The target is gamma-hexachlorocyclohexane dehydrochlorinase from Mycobacteriales.

Target sequence: METADLQDVLRRLDLLESERAVRAVKAHYMQWADEKRRLGMGELFWDDAVWEELDHGGATIPGARWVGRDAIAQMFNESPDRLSFTVHYLTNEKITVVGDTAVGRWKLLEPCTVRDETAVWQGGHYIDDFERRDGVWKISHLRLTLDFQTPYHEGWLRAPFLESAQS

Starting antibody Fv, numbered sequentially along each chain: VH: QVQLQQSGAELMKPGASVKISCKATGYTLTVYDIEWVKQRPGHGLEWIGEILMIDGVTHYNEKFKGKATFTADKSSNTAYMQLSSLTSEDSAVYYCARSLVLYGVDMHYWGQGTSVTVSS VL: DIKMTQSPSSMYASLGERVTITCKASQDISNKFNWFQQKPGKSPKTLIYRATELMDGVPSRFSGSGSGQDYSLTISSLEYEDMGIYYCLQSYSLPKTFGSGTKLEIK

Here is the predicted structure of the unmutated complex.
């Protein structure tokens, strides 16, 4: 085997292993959020990471941005008080790795309960940035955009949420 | 640019009822409460209660149970507060404000206020 | 009900001065805490949410600090437009409760 061929094989293995690692980080995020790991969620984020929700124009929803691992962990420490039950389902995965950086895209479907009182269907998509530092992959920037948000008993036909692609 | 537009000033007689509206415009996709707040001259701000716009679930300050009733018209993004059996103590400016429930952001946008005056 | 003790009730300060207003909760409220400004004849305007987060469009001379039961609003260099009444709010438990207000007057 030529030295150039071996280097190509190793490069291709690194890309595949990196994609697998990024997928694992996102899967842990979904699982741990549902398990209400609270402050433990911070372990998935770099110390300078950003978590935010965007509107459909790409602007941060006011009040829905956290900067830094400690702020993000604290947000997850409090979220079970507002979202007492969640199940996060991801589909339509697309992960692109370039060296020590990656971008992941997913669709989200999330049945959830608000304050033990209101059953809600919500869904949207993630566009997340990941970085590898010292051989470890973590989230550097998470962007959530909700596509719909409706009472369980009414569904998206009656809610104007799909109209929020308006802005 | 969420905006909250309230209905106009009301001049009422004792014993009557009044209904105040609060219409939210702009981006409204997030699960949110409309909060209701009372302000009398010299008495500061007092929380009346809240209504979750997505399904109409309400929480009332115990002091206002029986006085205030909240409803919502989700299709028009409009919340309503009815004040019953009006007395001079109900003369105040009433505000609505929006809270983002999922992220714990309370009263980040405010309506312009509705003045209710109860004459003797 | 959680009581919010706000101080001072009023104060008088000069342009360019550093101003601090405090609010003490009767229990730990886990930074579920806001600051509002109300100018004469106007509705309240949100300055700070979650104890330390600056609302968009609020000048950077405003900052919030504190945790647990003790919270502060600081204006690093007072400007004429900062005159008004400042209120705090806890939203940790229902009923939500406001402080009694601090009237800030400028020479």
């Amino acid at each position: 085997m030529e030295t150039a061929d071996l280097q190509d094989v190793l490069r291709r293995l690194d890309l595949l292993e990196s994609e697998r690692a990024v997928r694992a980080v996102k899967a842990h995020y979904m699982q741990w959020a549902d398990e209400k790991r609270r402050l433990g969620m911070g372990e998935l984020f770099w110390d300078d990471a950003v978590w935010e929700e965007l509107d459909h124009g790409g602007a941060t929803i006011p009040g829905a941005r956290w900067v830094g691992r400690d702020a993000i962990a604290q947000m997850f420490n409090e979220s079970p008080d507002r979202l007492s039950f969640t199940v996060h389902y991801l589909t339509n995965e697309k992960i692109t790795v370039v060296g020590d950086t990656a971008v992941g895209r997913w669709k989200l479907l999330e049945p959830c309960t608000v304050r033990d009182e209101t059953a809600v269907w919500q869904g949207g998509h993630y566009i997340d940035d990941f970085e590898r530092r010292d051989g470890v992959w973590k989230i550097s920037h998470l962007r959530l955009t909700l596509d719909f948000q409706t009472p369980y008993h009414e569904g998206w036909l009656r809610a104007p949420f799909l109209e929020s692609a308006q802005s | 640019q969420v905006q909250l537009q309230q209905s106009g000033a009301e001049l009422m007689k004792p014993g009557a009822s009044v209904k105040i509206s609060c219409k939210a415009t702009g981006y409204t996709l997030t699960v949110y409460d409309i909060e209701w707040v009372k302000q009398r001259p010299g008495h500061g701000l007092e929380w009346i209660g809240e209504i979750l716009m997505i399904d109409g679930v309400t929480h009332y300050n115990e002091k206002f149970k029986g006085k205030a009733t909240f409803t919502a018209d989700k299709s028009s993004n409009t919340a309503y507060m009815q004040l019953s059996s009006l007395t001079s103590e109900d003369s105040a400016v009433y505000y609505c404000a929006r809270s983002l429930v999922l992220y714990g952001v309370d009263m980040h946008y405010w309506g312009q206020g509705t003045s209710v005056t109860v004459s003797s | 009900d959680i009581k919010m003790t706000q101080s001072p009730s009023s104060m008088y300060a000069s342009l360019g001065e550093r101003v601090t207003i405090t609010c003490k909760a009767s229990q730990d409220i886990s930074n579920k805490f806001n600051w509002f400004q109300q100018k004469p004849g106007k509705s309240p305007k949100t300055l700070i949410y979650r104890a330390t987060e600056l609302m968009d469009g609020v000048p950077s001379r405003f900052s919030g600090s504190g945790s647990g039961q003790d919270y502060s609003l600081t204006i690093s260099s007072l400007e004429y437009e900062d005159m008004g009444i400042y209120y705090c709010l806890q939203s940790y438990s229902l009923p939500k409760t406001f402080g009694s207000g601090t009237k800030l007057e400028i020479k």

All structures and effects on binding described here are computed, not measured by experiment.

## Heavy-chain Y103R

Checked in silico, heavy-chain Y103R looks like an upgrade in binding. In CDR-H3, the tyrosine rests against the target's W51, A64 and W66 and hydrogen-bonds to its E53. Arginine keeps that packing and turns the hydrogen bond into a salt bridge. A positive charge probably suits this site, where an acid sits beside aromatic rings, enough to offset heavy-chain V101 losing its contacts with target R82 and R115. This variant becomes the current lead.

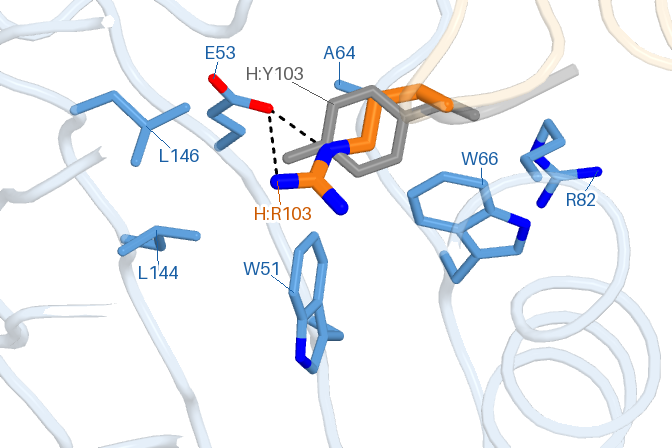
Heavy-chain Y103R near target W51, E53, A64 and W66, with the old side chain gray, the new one orange and target residues blue. These views use one predicted model apiece and draw its polar contacts as dashes; some don't hold up in repeat predictions, and the text doesn't count them.

## Heavy-chain L102F

What is modeled here is heavy-chain L102F, and it appears to impair binding severely. Leucine packs against target L83. Phenylalanine also reaches C112, V114 and Q122 and makes a backbone hydrogen bond to R82, but heavy-chain E50 loses its salt bridge to target R115. The ring may fit only by disturbing its surroundings, so extra contacts need not mean a better interface. Leucine stays.

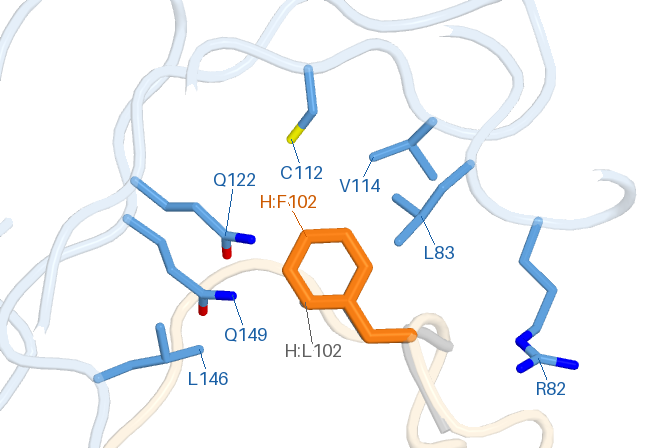
Heavy-chain L102F with target R82, L83, C112, V114 and Q122.

## Heavy-chain T30R and L100N

When heavy-chain T30R and L100N are introduced into the current lead, predicted binding improves. In CDR-H1, arginine keeps threonine's backbone hydrogen bond to target Q149, adds hydrogen bonds to the backbones of Q149 and A159, lies against Q149 and L162, and forms a salt bridge with E154. In CDR-H3, asparagine largely gives up leucine's packing on target I61, while heavy-chain V101 regains its earlier contacts. The credit cannot be divided between the mutations, and both are carried forward.

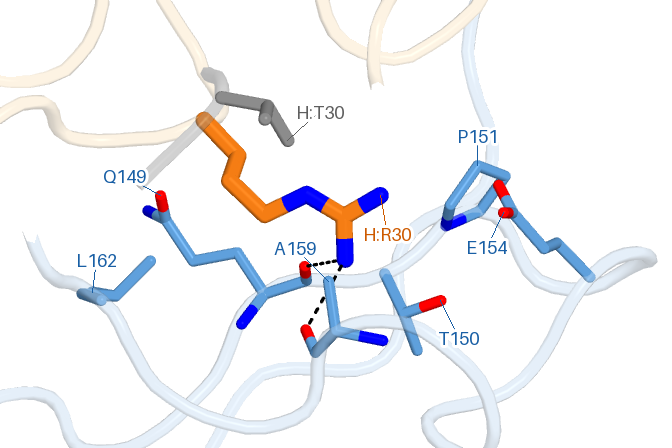
Heavy-chain T30R with target Q149, E154, A159 and L162.

## Light-chain Y49F

Assessed computationally, light-chain Y49F performs like the current lead. Either ring at this framework position sits against target G63, which suggests that the hydroxyl contributes little. Heavy-chain L29 picks up a contact with target L146, to no evident benefit. Tyrosine is retained.

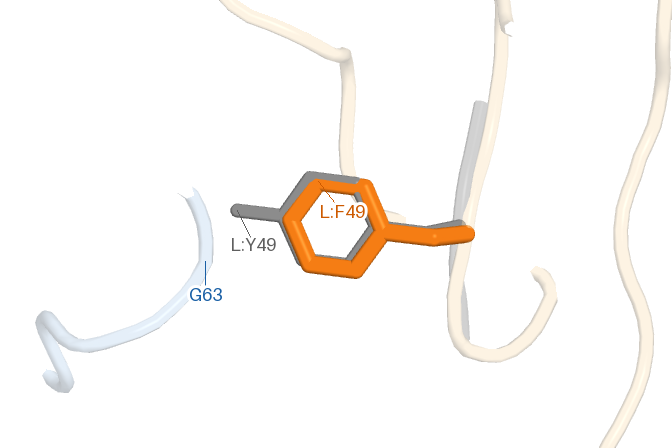
Light-chain Y49F beside target G63.

## Heavy-chain Y27W

Introduced into the binder, heavy-chain Y27W leaves predicted affinity about the same. The CDR-H1 tyrosine packs against target loop residues D55 and I61, whereas tryptophan only grazes I61. That packing seems dispensable, and the mutation is not kept.

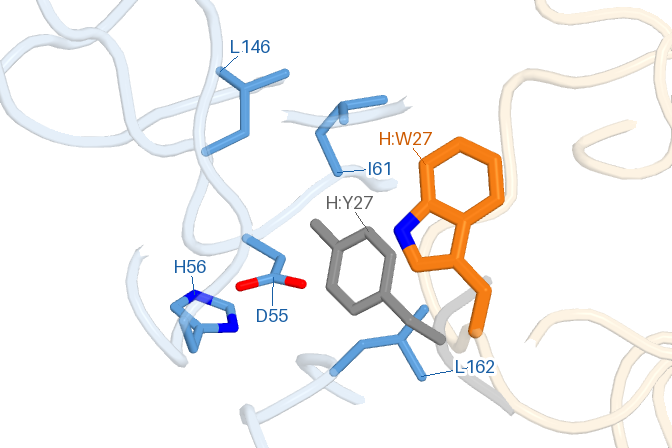
Heavy-chain Y27W near target D55 and I61.

## Heavy-chain L29T

In silico, heavy-chain L29T looks like a step up in binding. Leucine only brushes target E53, Q149 and L162, while the smaller, polar threonine hydrogen-bonds to Q149. Nearby contacts shift too: heavy-chain R30 settles against target A159, heavy-chain Y27 leaves I61, and heavy-chain V31 loses its packing on V120 and its backbone hydrogen bond to Q149. Giving an underused hydrophobic position a polar partner plausibly accounts for the gain. This variant is now the current lead.

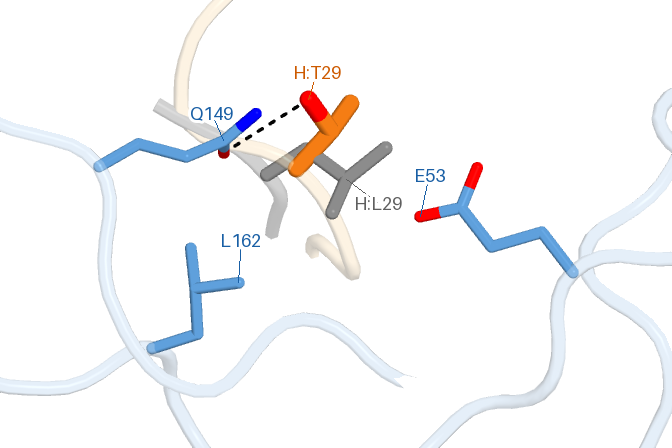
Heavy-chain L29T with target E53, Q149 and L162.

## Heavy-chain Y27L and V101I

Modeled together, heavy-chain Y27L and V101I appear to leave binding unaffected. Tyrosine 27 now rests on target E163, and leucine makes only glancing contact with E163 and S164. Isoleucine keeps valine's backbone hydrogen bond to target R82 but not its packing on R115. Unless the effects cancel, neither lost contact matters much. Neither mutation is adopted.

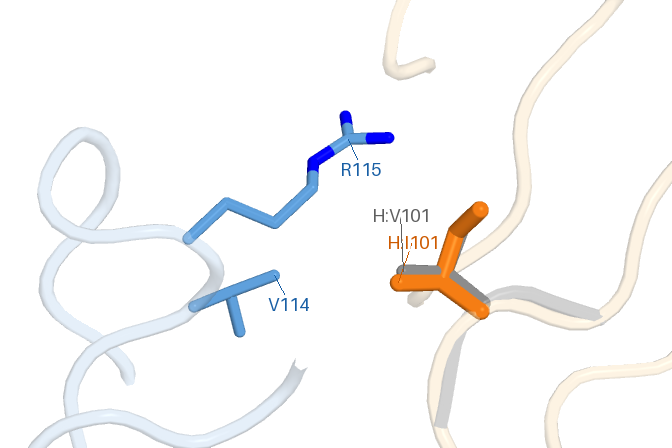
Heavy-chain V101I near target V114 and R115.

## Heavy-chain I54A

With heavy-chain I54A in the current lead, predicted binding is greatly weakened. This CDR-H2 isoleucine nestles against target V120, Q149, T150 and P151, and alanine reaches only P151. Heavy-chain R30 also loses its hold on Q149. New contacts elsewhere, including a salt bridge from that arginine to target E154, do not compensate. The branched hydrophobic side chain probably fills this patch and steadies the neighboring loop, and it stays.

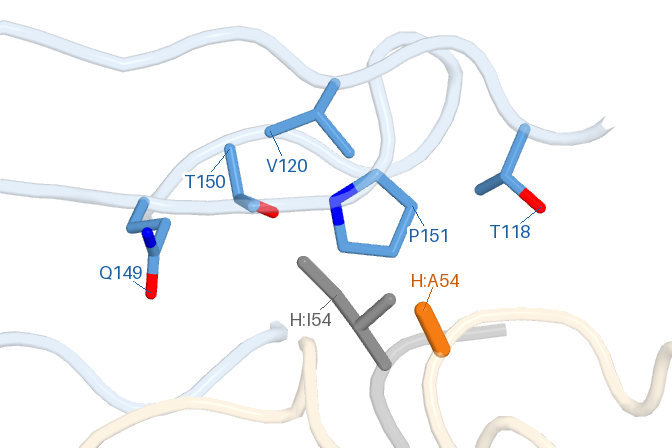
Heavy-chain I54A with target V120, Q149, T150 and P151.

## Heavy-chain R30L

The heavy-chain R30L variant is predicted to perform on a par with the current lead. Leucine keeps the hydrogen bond from its own backbone to target Q149, but loses arginine's bond to the Q149 backbone and its packing on Q149, A159 and L162. Arginine is retained, though its many contacts evidently overstate its importance.

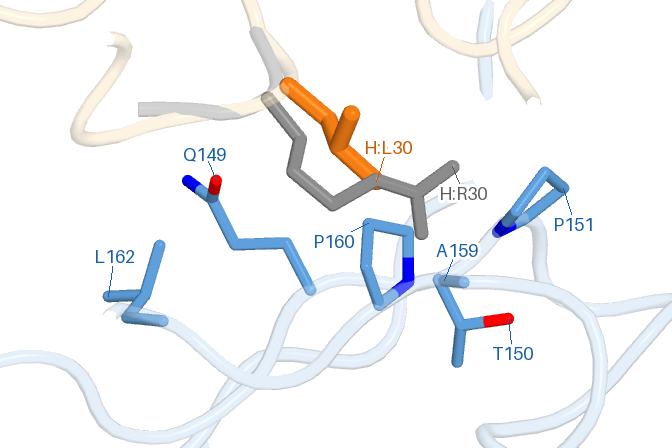
Heavy-chain R30L near target Q149, A159 and L162.

## Heavy-chain R30T and R103Y

Heavy-chain R30T and R103Y together give a predicted affinity that is badly compromised. Both restore starting residues. Threonine still hydrogen-bonds to the backbone of target Q149 but lacks arginine's packing. Tyrosine keeps the contacts with target W51, A64 and W66 but trades the E53 salt bridge for a hydrogen bond, and heavy-chain V101 loses its bond to target R82. The first variant suggests that position 103 explains at least part of the drop. Both arginines stay.

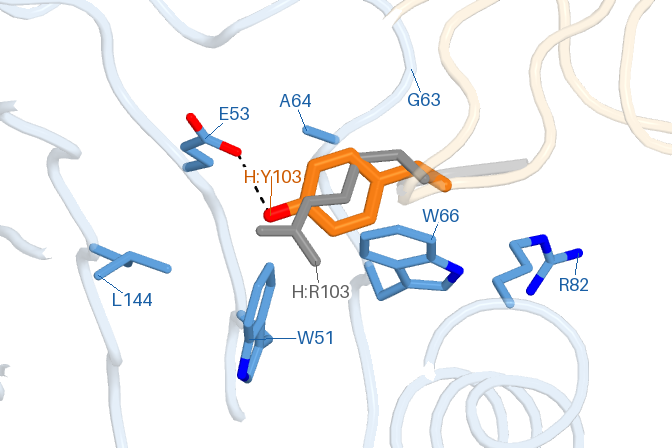
Heavy-chain R103Y with target W51, E53, A64 and W66.

## Heavy-chain D33E

Checked computationally, heavy-chain D33E looks like a major downgrade in binding. Aspartate and glutamate both form a salt bridge with target R115, so charge is not the difference. Heavy-chain T29 loses its hydrogen bond to target Q149, while heavy-chain Y27 and V101 gain packing on D55 and V114, respectively. The extra methylene may push CDR-H1 out of position. Aspartate is kept.

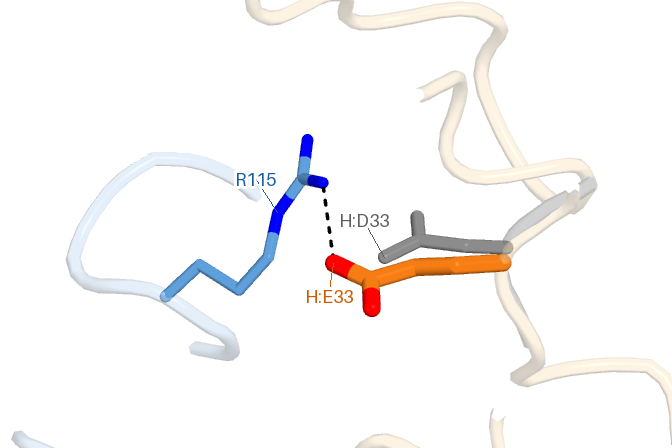
Heavy-chain D33E facing target R115.

## Heavy-chain R30W

The next model carries heavy-chain R30W, which appears to impair binding. Tryptophan keeps the bond from its own backbone to target Q149 and packs on Q149 and A159, but loses arginine's bond to the Q149 backbone and its contact with L162. Leucine sheds these contacts without penalty, so the bulky, rigid ring is the likelier problem. The current lead stands.

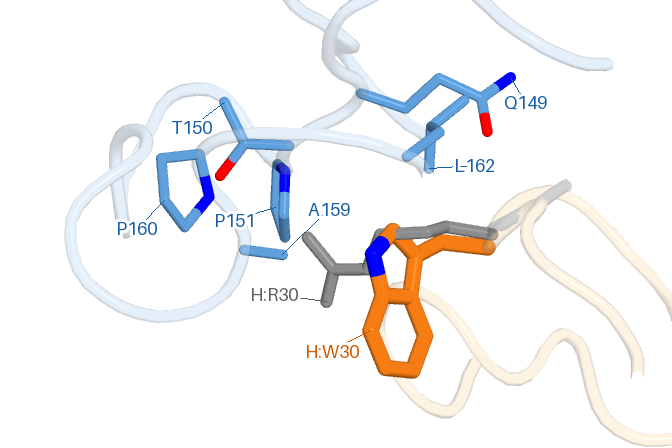
Heavy-chain R30W near target Q149, A159 and L162.

## Heavy-chain Y27W and D33W

When heavy-chain Y27W and D33W enter the current lead, predicted binding falls sharply. The original residues pack on target E163 and pair with R115, respectively, but the variant cannot be placed reliably on the target, so its contacts are unknown. Y27W alone is tolerated in an earlier lead, which points to the bulk at position 33 without proving it responsible. Both mutations are dropped.

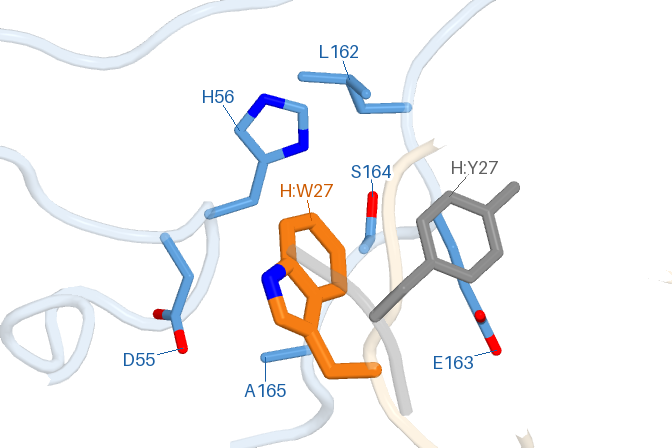
Heavy-chain Y27W, with the variant laid onto the earlier design's pose, near target D55, L162 and E163.

## Heavy-chain D33Q and G104E

Assessed as a pair, heavy-chain D33Q and G104E are predicted to fall far short of the current lead. Glutamine reduces the salt bridge with target R115 to a hydrogen bond. Where glycine scarcely meets target R82, glutamate packs and forms a salt bridge, but it also approaches the negative E78 on the same helix. Heavy-chain T29 and R30 lose hydrogen bonds to target Q149 as well. Extra length at 33, repulsion at 104 or both could be responsible, and neither mutation is kept.

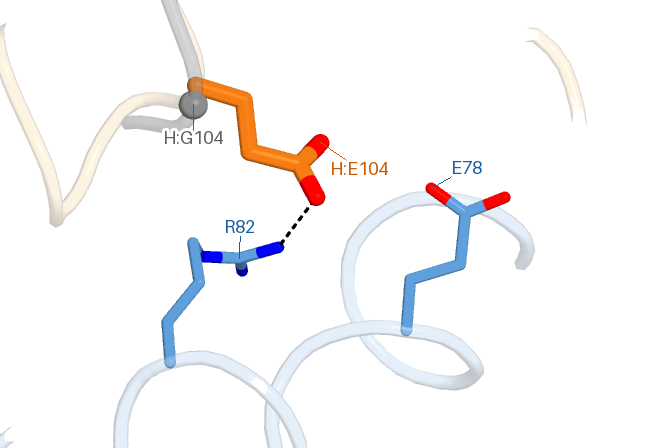
Heavy-chain G104E with target E78 and R82.

## Heavy-chain Y27F

With heavy-chain Y27F, computed affinity is essentially conserved. Tyrosine rests on target E163, and phenylalanine hardly reaches it. This again suggests a peripheral position that contributes little. Tyrosine remains.

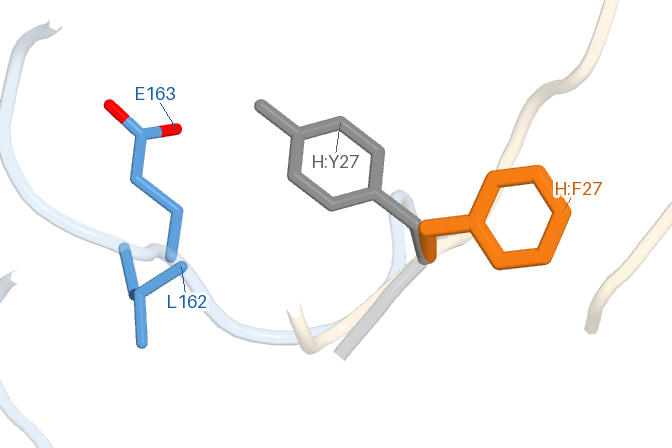
Heavy-chain Y27F near target L162 and E163.

## Heavy-chain D33S

In silico, heavy-chain D33S looks like a wash. Serine gives up the salt bridge to target R115 and makes no lasting contact of its own, and heavy-chain V101 loses its backbone hydrogen bond to target R82. Since every variant with a larger residue at 33 fares much worse, size seems to matter more here than charge. Aspartate stays.

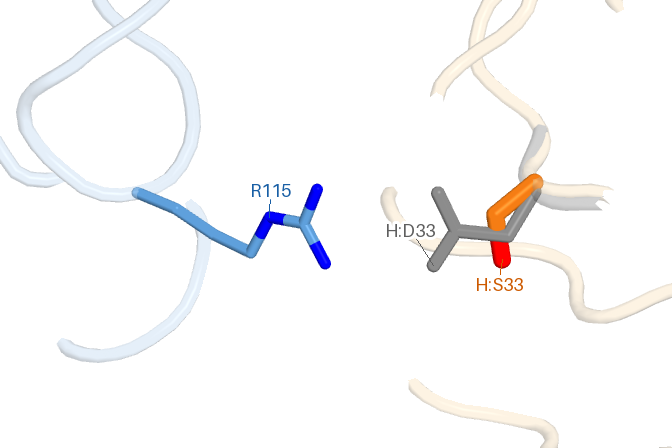
Heavy-chain D33S beside target R115.

## Heavy-chain T29S and R103K

Modeled together, heavy-chain T29S and R103K appear to weaken binding. Serine preserves threonine's hydrogen bond to target Q149, and lysine preserves arginine's salt bridge with E53 and its packing on W51, A64 and W66. The contacts do not explain the loss, and neither mutation can be singled out. Neither is carried forward.

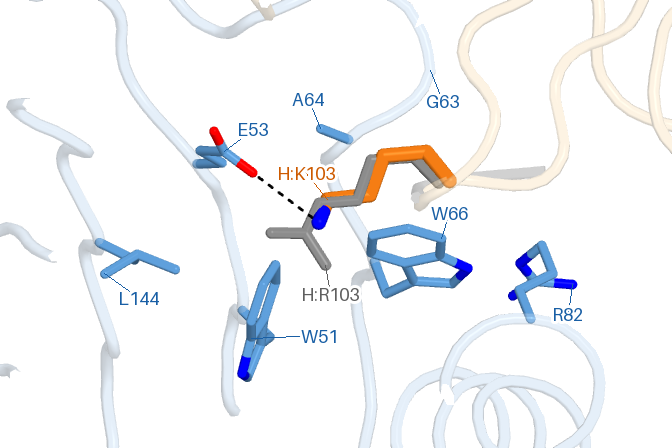
Heavy-chain R103K with target W51, E53, A64 and W66.

## The resulting design

The best design overall carries heavy-chain L29T, T30R, L100N and Y103R, with the light chain unchanged. It is predicted to bind far better than the starting antibody, and its interface is modeled with confidence.

Final sequence: VH: QVQLQQSGAELMKPGASVKISCKATGYTTRVYDIEWVKQRPGHGLEWIGEILMIDGVTHYNEKFKGKATFTADKSSNTAYMQLSSLTSEDSAVYYCARSNVLRGVDMHYWGQGTSVTVSS VL: DIKMTQSPSSMYASLGERVTITCKASQDISNKFNWFQQKPGKSPKTLIYRATELMDGVPSRFSGSGSGQDYSLTISSLEYEDMGIYYCLQSYSLPKTFGSGTKLEIK

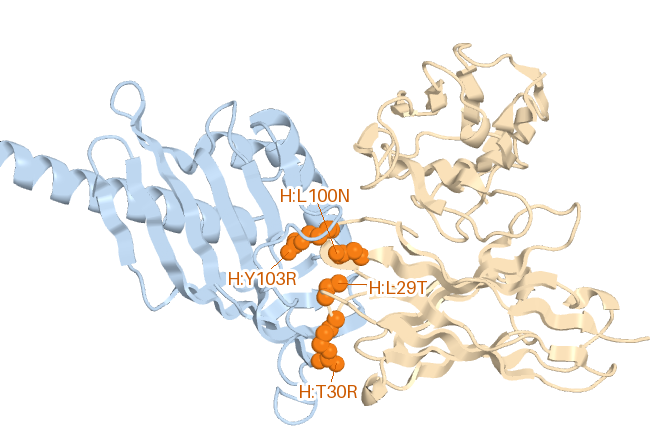
The whole final complex, with the target pale blue, the binder pale orange and the side chains that differ from the start as orange spheres.

## What this target wants

The predictions favor an interface carried mainly by the heavy chain. Position 103 does best with arginine, pairing with target E53 beside W51 and W66. Position 54 needs hydrophobic bulk, as isoleucine provides, against target V120 and Q149 to P151. Position 29 favors threonine, hydrogen-bonded to target Q149, and position 102 favors leucine against target L83. Position 33, facing target R115, should stay small, with aspartate or serine.

There is more freedom at heavy-chain 30, which accepts arginine or leucine, and at heavy-chain 27 and light-chain 49, where the substitutions tried have little effect on their own. Heavy-chain E50, L52, D55, V57 and H59 and light-chain K32 and R50 also contact the target, but their importance is untested.

The predictions argue against shrinking heavy-chain 54 to alanine, lengthening 33, or placing phenylalanine at 102 or tryptophan at 30. More tentatively, because these changes are tested only in pairs, they discourage an acid at heavy-chain 104 near target E78, and serine at 29 combined with lysine at 103.